# Tuning a minibinder against the ribonuclease VapC

The binder covered a mostly helical surface of the ribonuclease VapC from Azospirillum. Leucine and methionine side chains gave this patch a nonpolar character, while arginine and lysine supplied positive charge and long hydrocarbon stems to pack against.

Target sequence: MKVMFDSNILLYAYDHSGEFHRTASRDLLKRALSRDSVLTLQSLGEFYWVAKRKQRATEDRIARALANLRRMFPVVAADEECFDAAVSVARDHGIPFWDALLWATAQKAGCDVLFSEDYQDGRKLGRVTIVDPFKIENRDFLDVALPPVE

Starting binder, 92 residues: SKKEKKKALLQLLAYAFDHVFDGEMKEEEYEKLFKYMKKNGLDELAEKAKKIVKEGRKNGKSKDEIVSAVFAALLEEYFRVSGDSSYSFRNR

Predicted structure:
Amino acid sequence: MKVMFDSNILLYAYDHSGEFHRTASRDLLKRALSRDSVLTLQSLGEFYWVAKRKQRATEDRIARALANLRRMFPVVAADEECFDAAVSVARDHGIPFWDALLWATAQKAGCDVLFSEDYQDGRKLGRVTIVDPFKIENRDFLDVALPPVE
Amino acid sequence: SKKEKKKALLQLLAYAFDHVFDGEMKEEEYEKLFKYMKKNGLDELAEKAKKIVKEGRKNGKSKDEIVSAVFAALLEEYFRVSGDSSYSFRNR
């Protein structure tokens, strides 16, 4: 099962103010180290922007965080086909454009699951199922998709 | 064996993982890491990691720079043992 992560999961992993989301996000990413998992340039760019704008870390810490994430996980990017698909999905399904672009990129990368805390939990768009990893009802699915580190 | 080293490296990565996000590792935590490496036949990696810490401190590197560099060395060895040649491109 191939998985992708929303930028919020990455931000939670570095967030000192929210222990539940921080612990759960770090556990999720730790499980993913040995699995078929990918990040996107979109999510890394959003990480940079939010971390800098919210003054969560110094420029040096942000740069090292991005470098560490890129070392841990392969990174994919949207192309023009992803963009066209995102416009269509945003229009036809009423999905915010940036979420639709993330989905389209997940679809291009061959992902089965997009982990996101967004209000689209359980929704399947093409082959990609959006799953909120912080919901208790998704815990059994999460353990199947990303088994704990042995 | 290669399989046992891969398992050990994954455990080392899991141990160091939270410290990378925290941006620091305490001396006692580094010592645990090095001891585990030596117990699992990863002596060259242990010496490399010790050198990273020693030289980083000597050269005034921040705690974050040092733990990140140690973690990168663990990742490099993990992917090398796992046969993932693509990792060297991501590290550049």

The binder engaged mainly through helices 1 and 4. On helix 1, Leu10, Phe17, Val20 and Phe21 provided nonpolar packing, while Asp18 and Asp22 paired with target Lys30 and Arg26, respectively. Helix 4 lay along target Arg64, Asn68, Arg71 and Met72.

However plausible, the structures and binding effects described here are computed predictions, not measurements. Each round tested a mutation on the best design so far, called the baseline.

## Round 1: Y87H

Histidine replaced Tyr87 on binder helix 5, which had rested against target Arg71. The mutation was predicted to be neutral for binding and was not kept. His87 formed a hydrogen bond to the backbone of target Met72 and touched Phe73 and Pro74, apparently exchanging one set of contacts for another of similar worth.

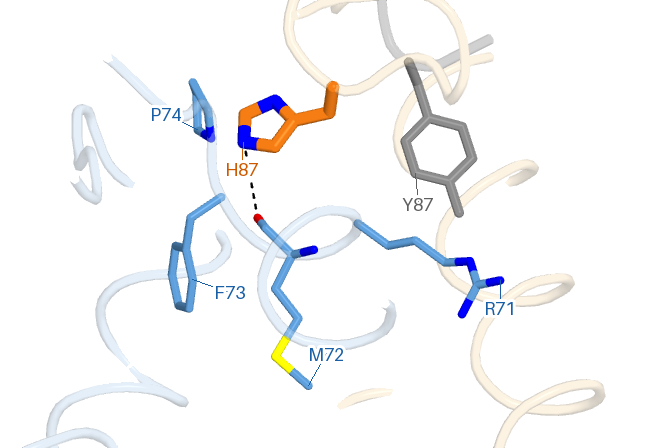
Y87H beside target Arg71, Met72, Phe73 and Pro74, with the old side chain gray, the new one orange and target residues blue. Only one of the repeated predictions is pictured each time, with dashes for its possible hydrogen bonds; the text goes by what most predictions agree on, which may be fewer bonds.

## Round 2: L10S

Leu10 on binder helix 1 lay against target Ser34 and Val149. With serine swapped in, the design ended up a weaker binder in the model, so the baseline stood. Ser10 made no lasting contact with the target. Elsewhere, binder Ala14 left target Lys30, although binder Leu75 reached target Leu33. Serine was probably too short and polar to replace leucine's packing.

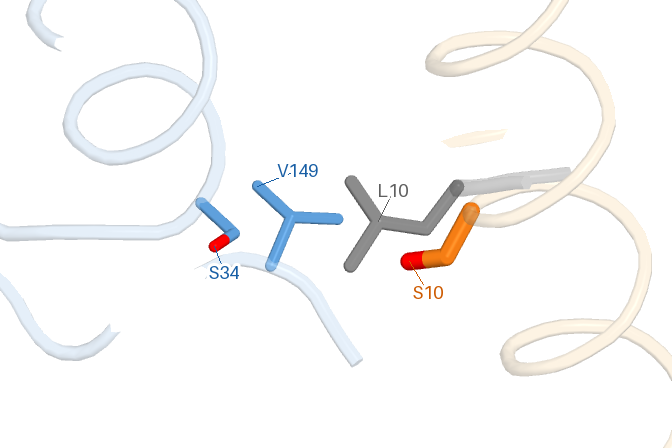
L10S with target Ser34 and Val149.

## Round 3: V20N

Asparagine replaced Val20 on binder helix 1, which had packed against target Asn68. Per the model, V20N probably lowered affinity, and it was discarded. Asn20 formed a hydrogen bond to the same target residue, but the salt bridge from binder Asp18 to target Lys30 disappeared. A polar group must shed water to enter an interface, and the new bond may not have repaid both that cost and the lost interactions.

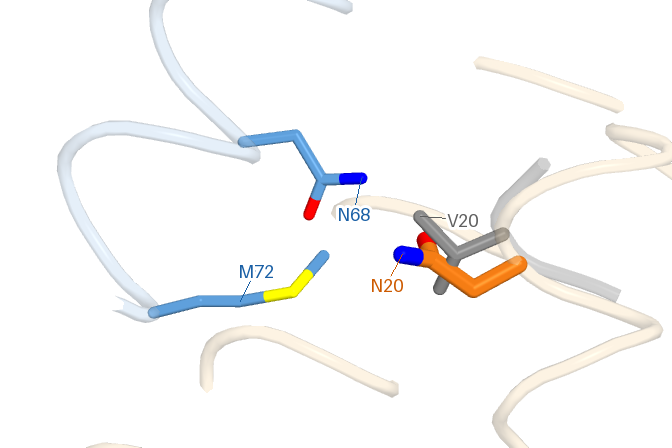
V20N with target Asn68 and Met72.

## Round 4: F79Q

Phe79 on binder helix 4, which only grazed target Arg71 and Met72, became glutamine. The model indicated that the interface remained intact, and the baseline was retained. Gln79 still brushed target Arg71, and the aromatic ring had probably been too peripheral to contribute much.

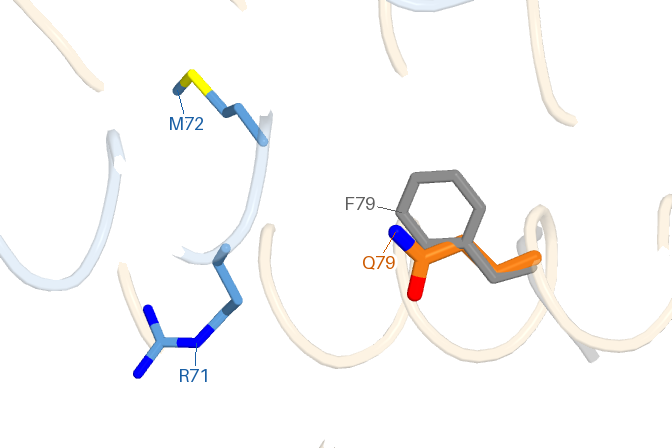
F79Q with target Arg71 and Met72.

## Round 5: E65W

Tryptophan replaced Glu65 on binder helix 4, which had leaned on target Arg64. The mutation was computed to be neutral for binding and was set aside. Trp65 packed against the same arginine, suggesting that this contact did not depend on a negative charge.

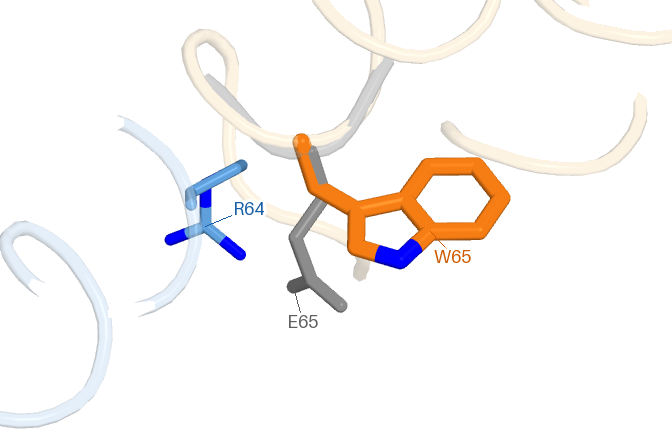
E65W with target Arg64.

## Round 6: R80S

Arg80 on binder helix 4 had no persistent partner on the target. Swapping in serine gave a design predicted to bind much like the baseline, which stayed in place. Ser80 was equally uninvolved, which likely explained why losing both length and charge mattered little.

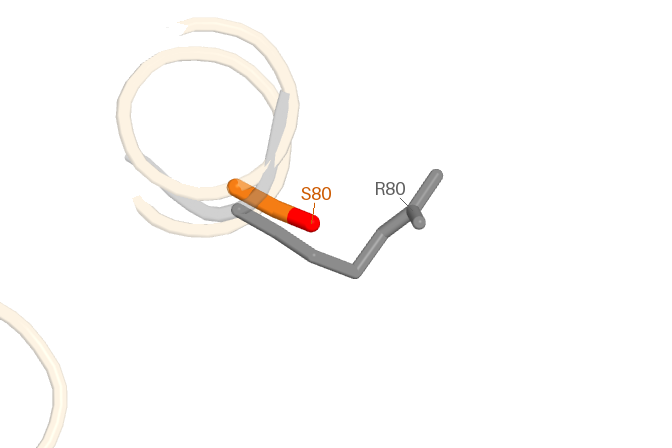
R80S, with no target residue near enough to be shown.

## Round 7: A14V

Ala14 on binder helix 1, in contact with target Lys30, was enlarged to valine. According to the model, A14V probably boosted affinity, and this design became the baseline. Val14 packed against target Val149 instead of Lys30, and binder Phe21 gained contact with target Leu29. The branched side chain plausibly filled nonpolar space that alanine's methyl group could not reach.

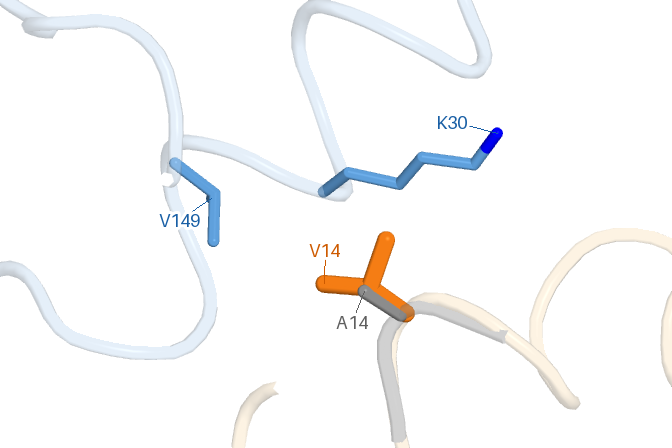
A14V with target Lys30 and Val149.

## Round 8: S82R

Arginine replaced Ser82 on binder helix 4, a residue without a stable target contact. In the model, the interface was about as strong as before, and the mutation was not adopted. Arg82 reached the backbone of target Leu33 with a hydrogen bond, whose benefit may have been offset by the cost of ordering such a flexible side chain.

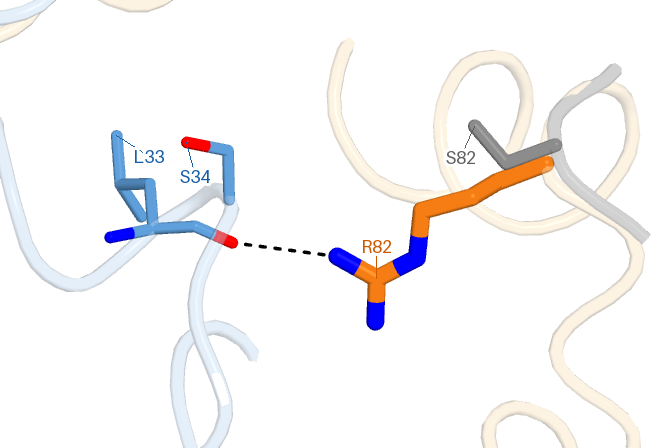
S82R with target Leu33 and Ser34.

## Round 9: R90K

Arg90 on binder helix 5, which touched target Pro74 in this baseline, became lysine. The change was neutral for predicted binding and was not carried forward. Lys90 kept the positive charge but lost the contact, implying that this packing had been worth little.

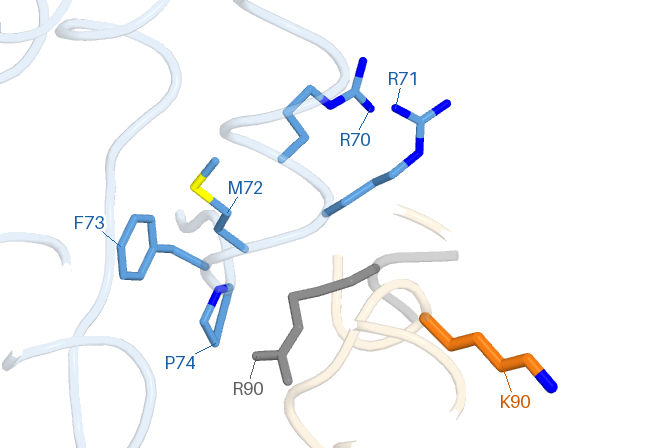
R90K with target Arg70, Arg71, Met72, Phe73 and Pro74.

## Round 10: Y87M

Binder Tyr87 no longer held a consistent target contact in this baseline. With methionine swapped in, modelled binding ended up about the same, so tyrosine stayed. Met87 settled against target Pro74, but as with histidine earlier, contact in this loop seemed to add little.

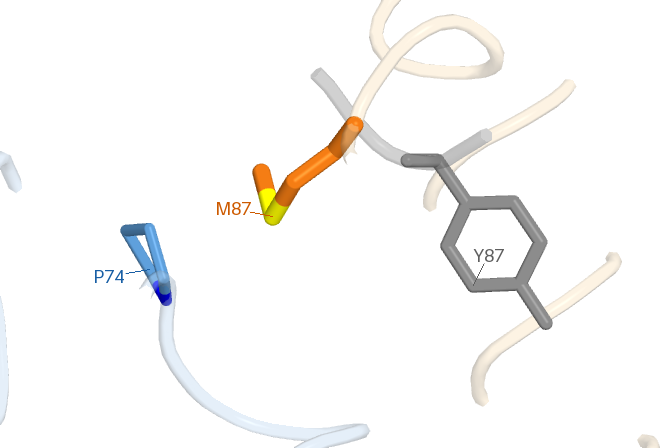
Y87M with target Pro74.

## Round 11: D22P

Proline replaced Asp22 on binder helix 1, which had formed a salt bridge with target Arg26. Per the model, D22P probably reduced affinity, and it was rejected.

The backbone of Pro22 formed a hydrogen bond with target Arg61, and binder Val14 met target Lys30. However, target Arg26 lost its salt bridges to both Asp22 and Asp18 of the binder, while binder Phe17 and Phe21 parted from target Leu33 and Leu29, respectively. The missing charge pairs were a likely cause. Proline, which lacks a backbone amide hydrogen, may also have distorted the helix.

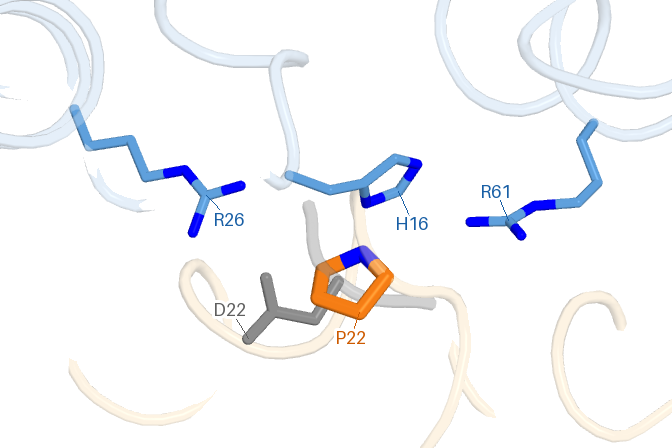
D22P with target His16, Arg26 and Arg61.

## Round 12: R90G

Binder Arg90, still resting on target Pro74, was cut back to glycine. The model indicated an interface of similar strength, and the baseline did not change. Gly90 had no regular contact with the target, supporting the inference that the side chain here was dispensable.

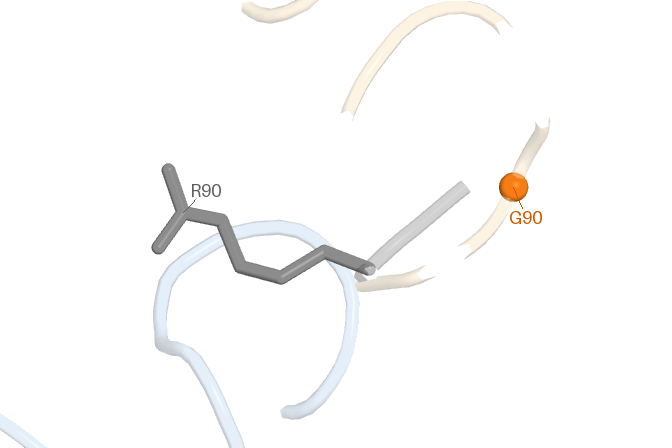
R90G, with the old binder superimposed on the new pose and no target residue near enough to be shown.

## Round 13: F17L

Leucine replaced Phe17 on binder helix 1, whose ring had packed among target Arg26, Leu29, Lys30, Leu33 and Met72. The mutation was predicted to be favorable for binding and joined A14V in the baseline.

Leu17 touched only target Lys30 and Met72. Binder Val14 gained contact with target Lys30, while binder Phe21 lost target Met72. These contacts did not readily explain the improvement, although a smaller nonpolar side chain may have let the helix sit with less strain.

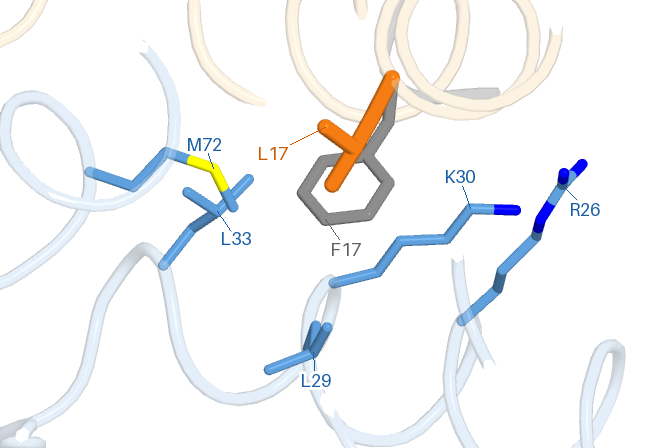
F17L with target Arg26, Leu29, Lys30, Leu33 and Met72.

## Round 14: Y87M

Methionine again replaced binder Tyr87, which also lacked a lasting target contact in the new baseline. After the swap, the design was expected to bind about as well as before, and it was not kept. This time Met87 found no stable partner. Binder Asp18 lost a backbone hydrogen bond with target Arg26, apparently at little cost.

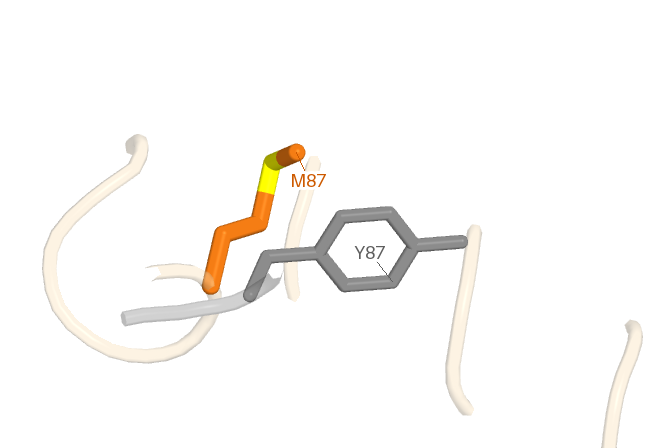
Y87M, with no target residue close enough to appear.

## Round 15: R90K

Lysine was tried again at binder Arg90, which now lay across target Arg71, Met72, Phe73 and Pro74. According to the model, R90K probably did not alter affinity, and arginine remained. Lys90 maintained none of those contacts, so even this broader packing seemed to contribute little.

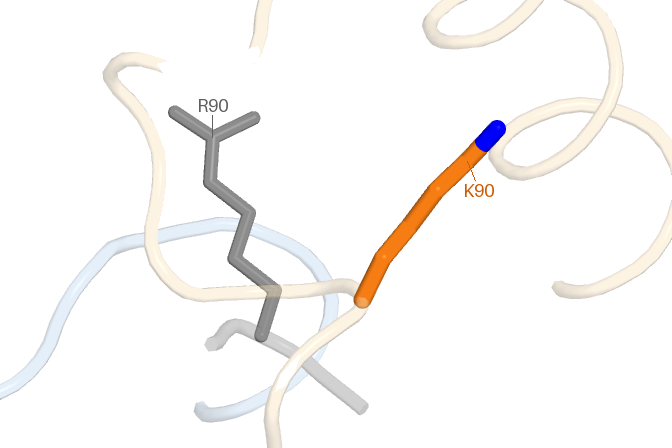
R90K, with the old binder overlaid on the new pose and no target residue close enough to appear.

## Round 16: S85K

Ser85, in a binder loop and without a settled target contact, became lysine. The model left the interface intact, and the baseline was kept. Lys85 did not engage the target either, so the added charge was probably too remote to matter.

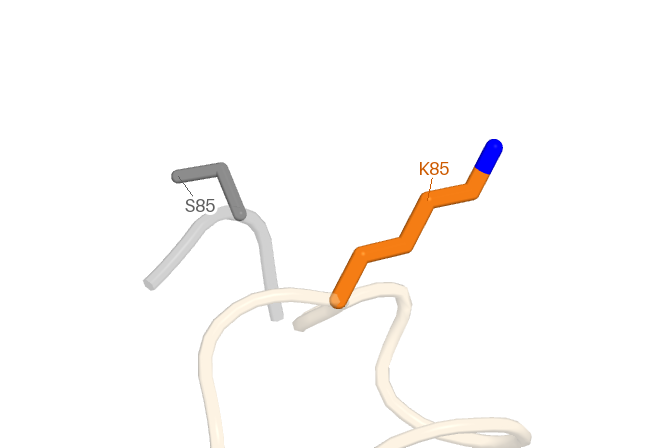
S85K, with the old binder superimposed on the new pose and no target residue within drawing distance.

## The resulting design

The best design combined A14V+F17L. It was predicted to bind better than the starting design, and its interface was modelled with confidence.

Final sequence: SKKEKKKALLQLLVYALDHVFDGEMKEEEYEKLFKYMKKNGLDELAEKAKKIVKEGRKNGKSKDEIVSAVFAALLEEYFRVSGDSSYSFRNR

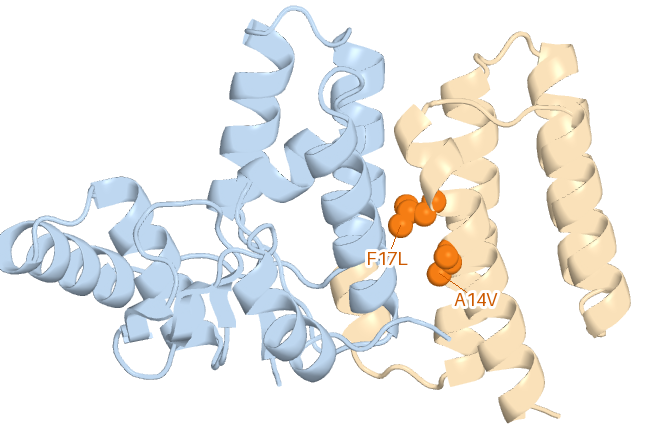
The final complex, with the target pale blue, the binder pale orange and the side chains changed by A14V+F17L as orange spheres.

## What this surface wanted from a binder

The predictions favored well-fitted nonpolar side chains along binder helix 1: leucine over serine at position 10, valine over alanine at 14, leucine over phenylalanine at 17 and valine over asparagine at 20. Fit appeared to matter more than bulk, since one gain came from a larger residue and the other from a smaller one. Binder Phe21, never varied, packed against target Ala13, Tyr14, Arg26 and Leu29.

The favored design also met the target's positive charges with aspartates. Binder Asp18 paired with target Arg26 and Lys30, Asp22 with target Arg26, and Asp64 with target Arg61 and Arg64, though only Asp22 was tested. On binder helix 4, the untested Ser68 formed a hydrogen bond to target Asn68, while Phe71, Ala72 and Leu75, also untested, together covered target Arg71 and Met72.

Binder positions 65, 79, 80, 82, 85, 87 and 90 tolerated the substitutions tried without predicted gain, even where new contacts formed. The changes to avoid, according to the predictions, lay on helix 1: polar replacements for Leu10 or Val20, and proline in place of the charge-paired Asp22.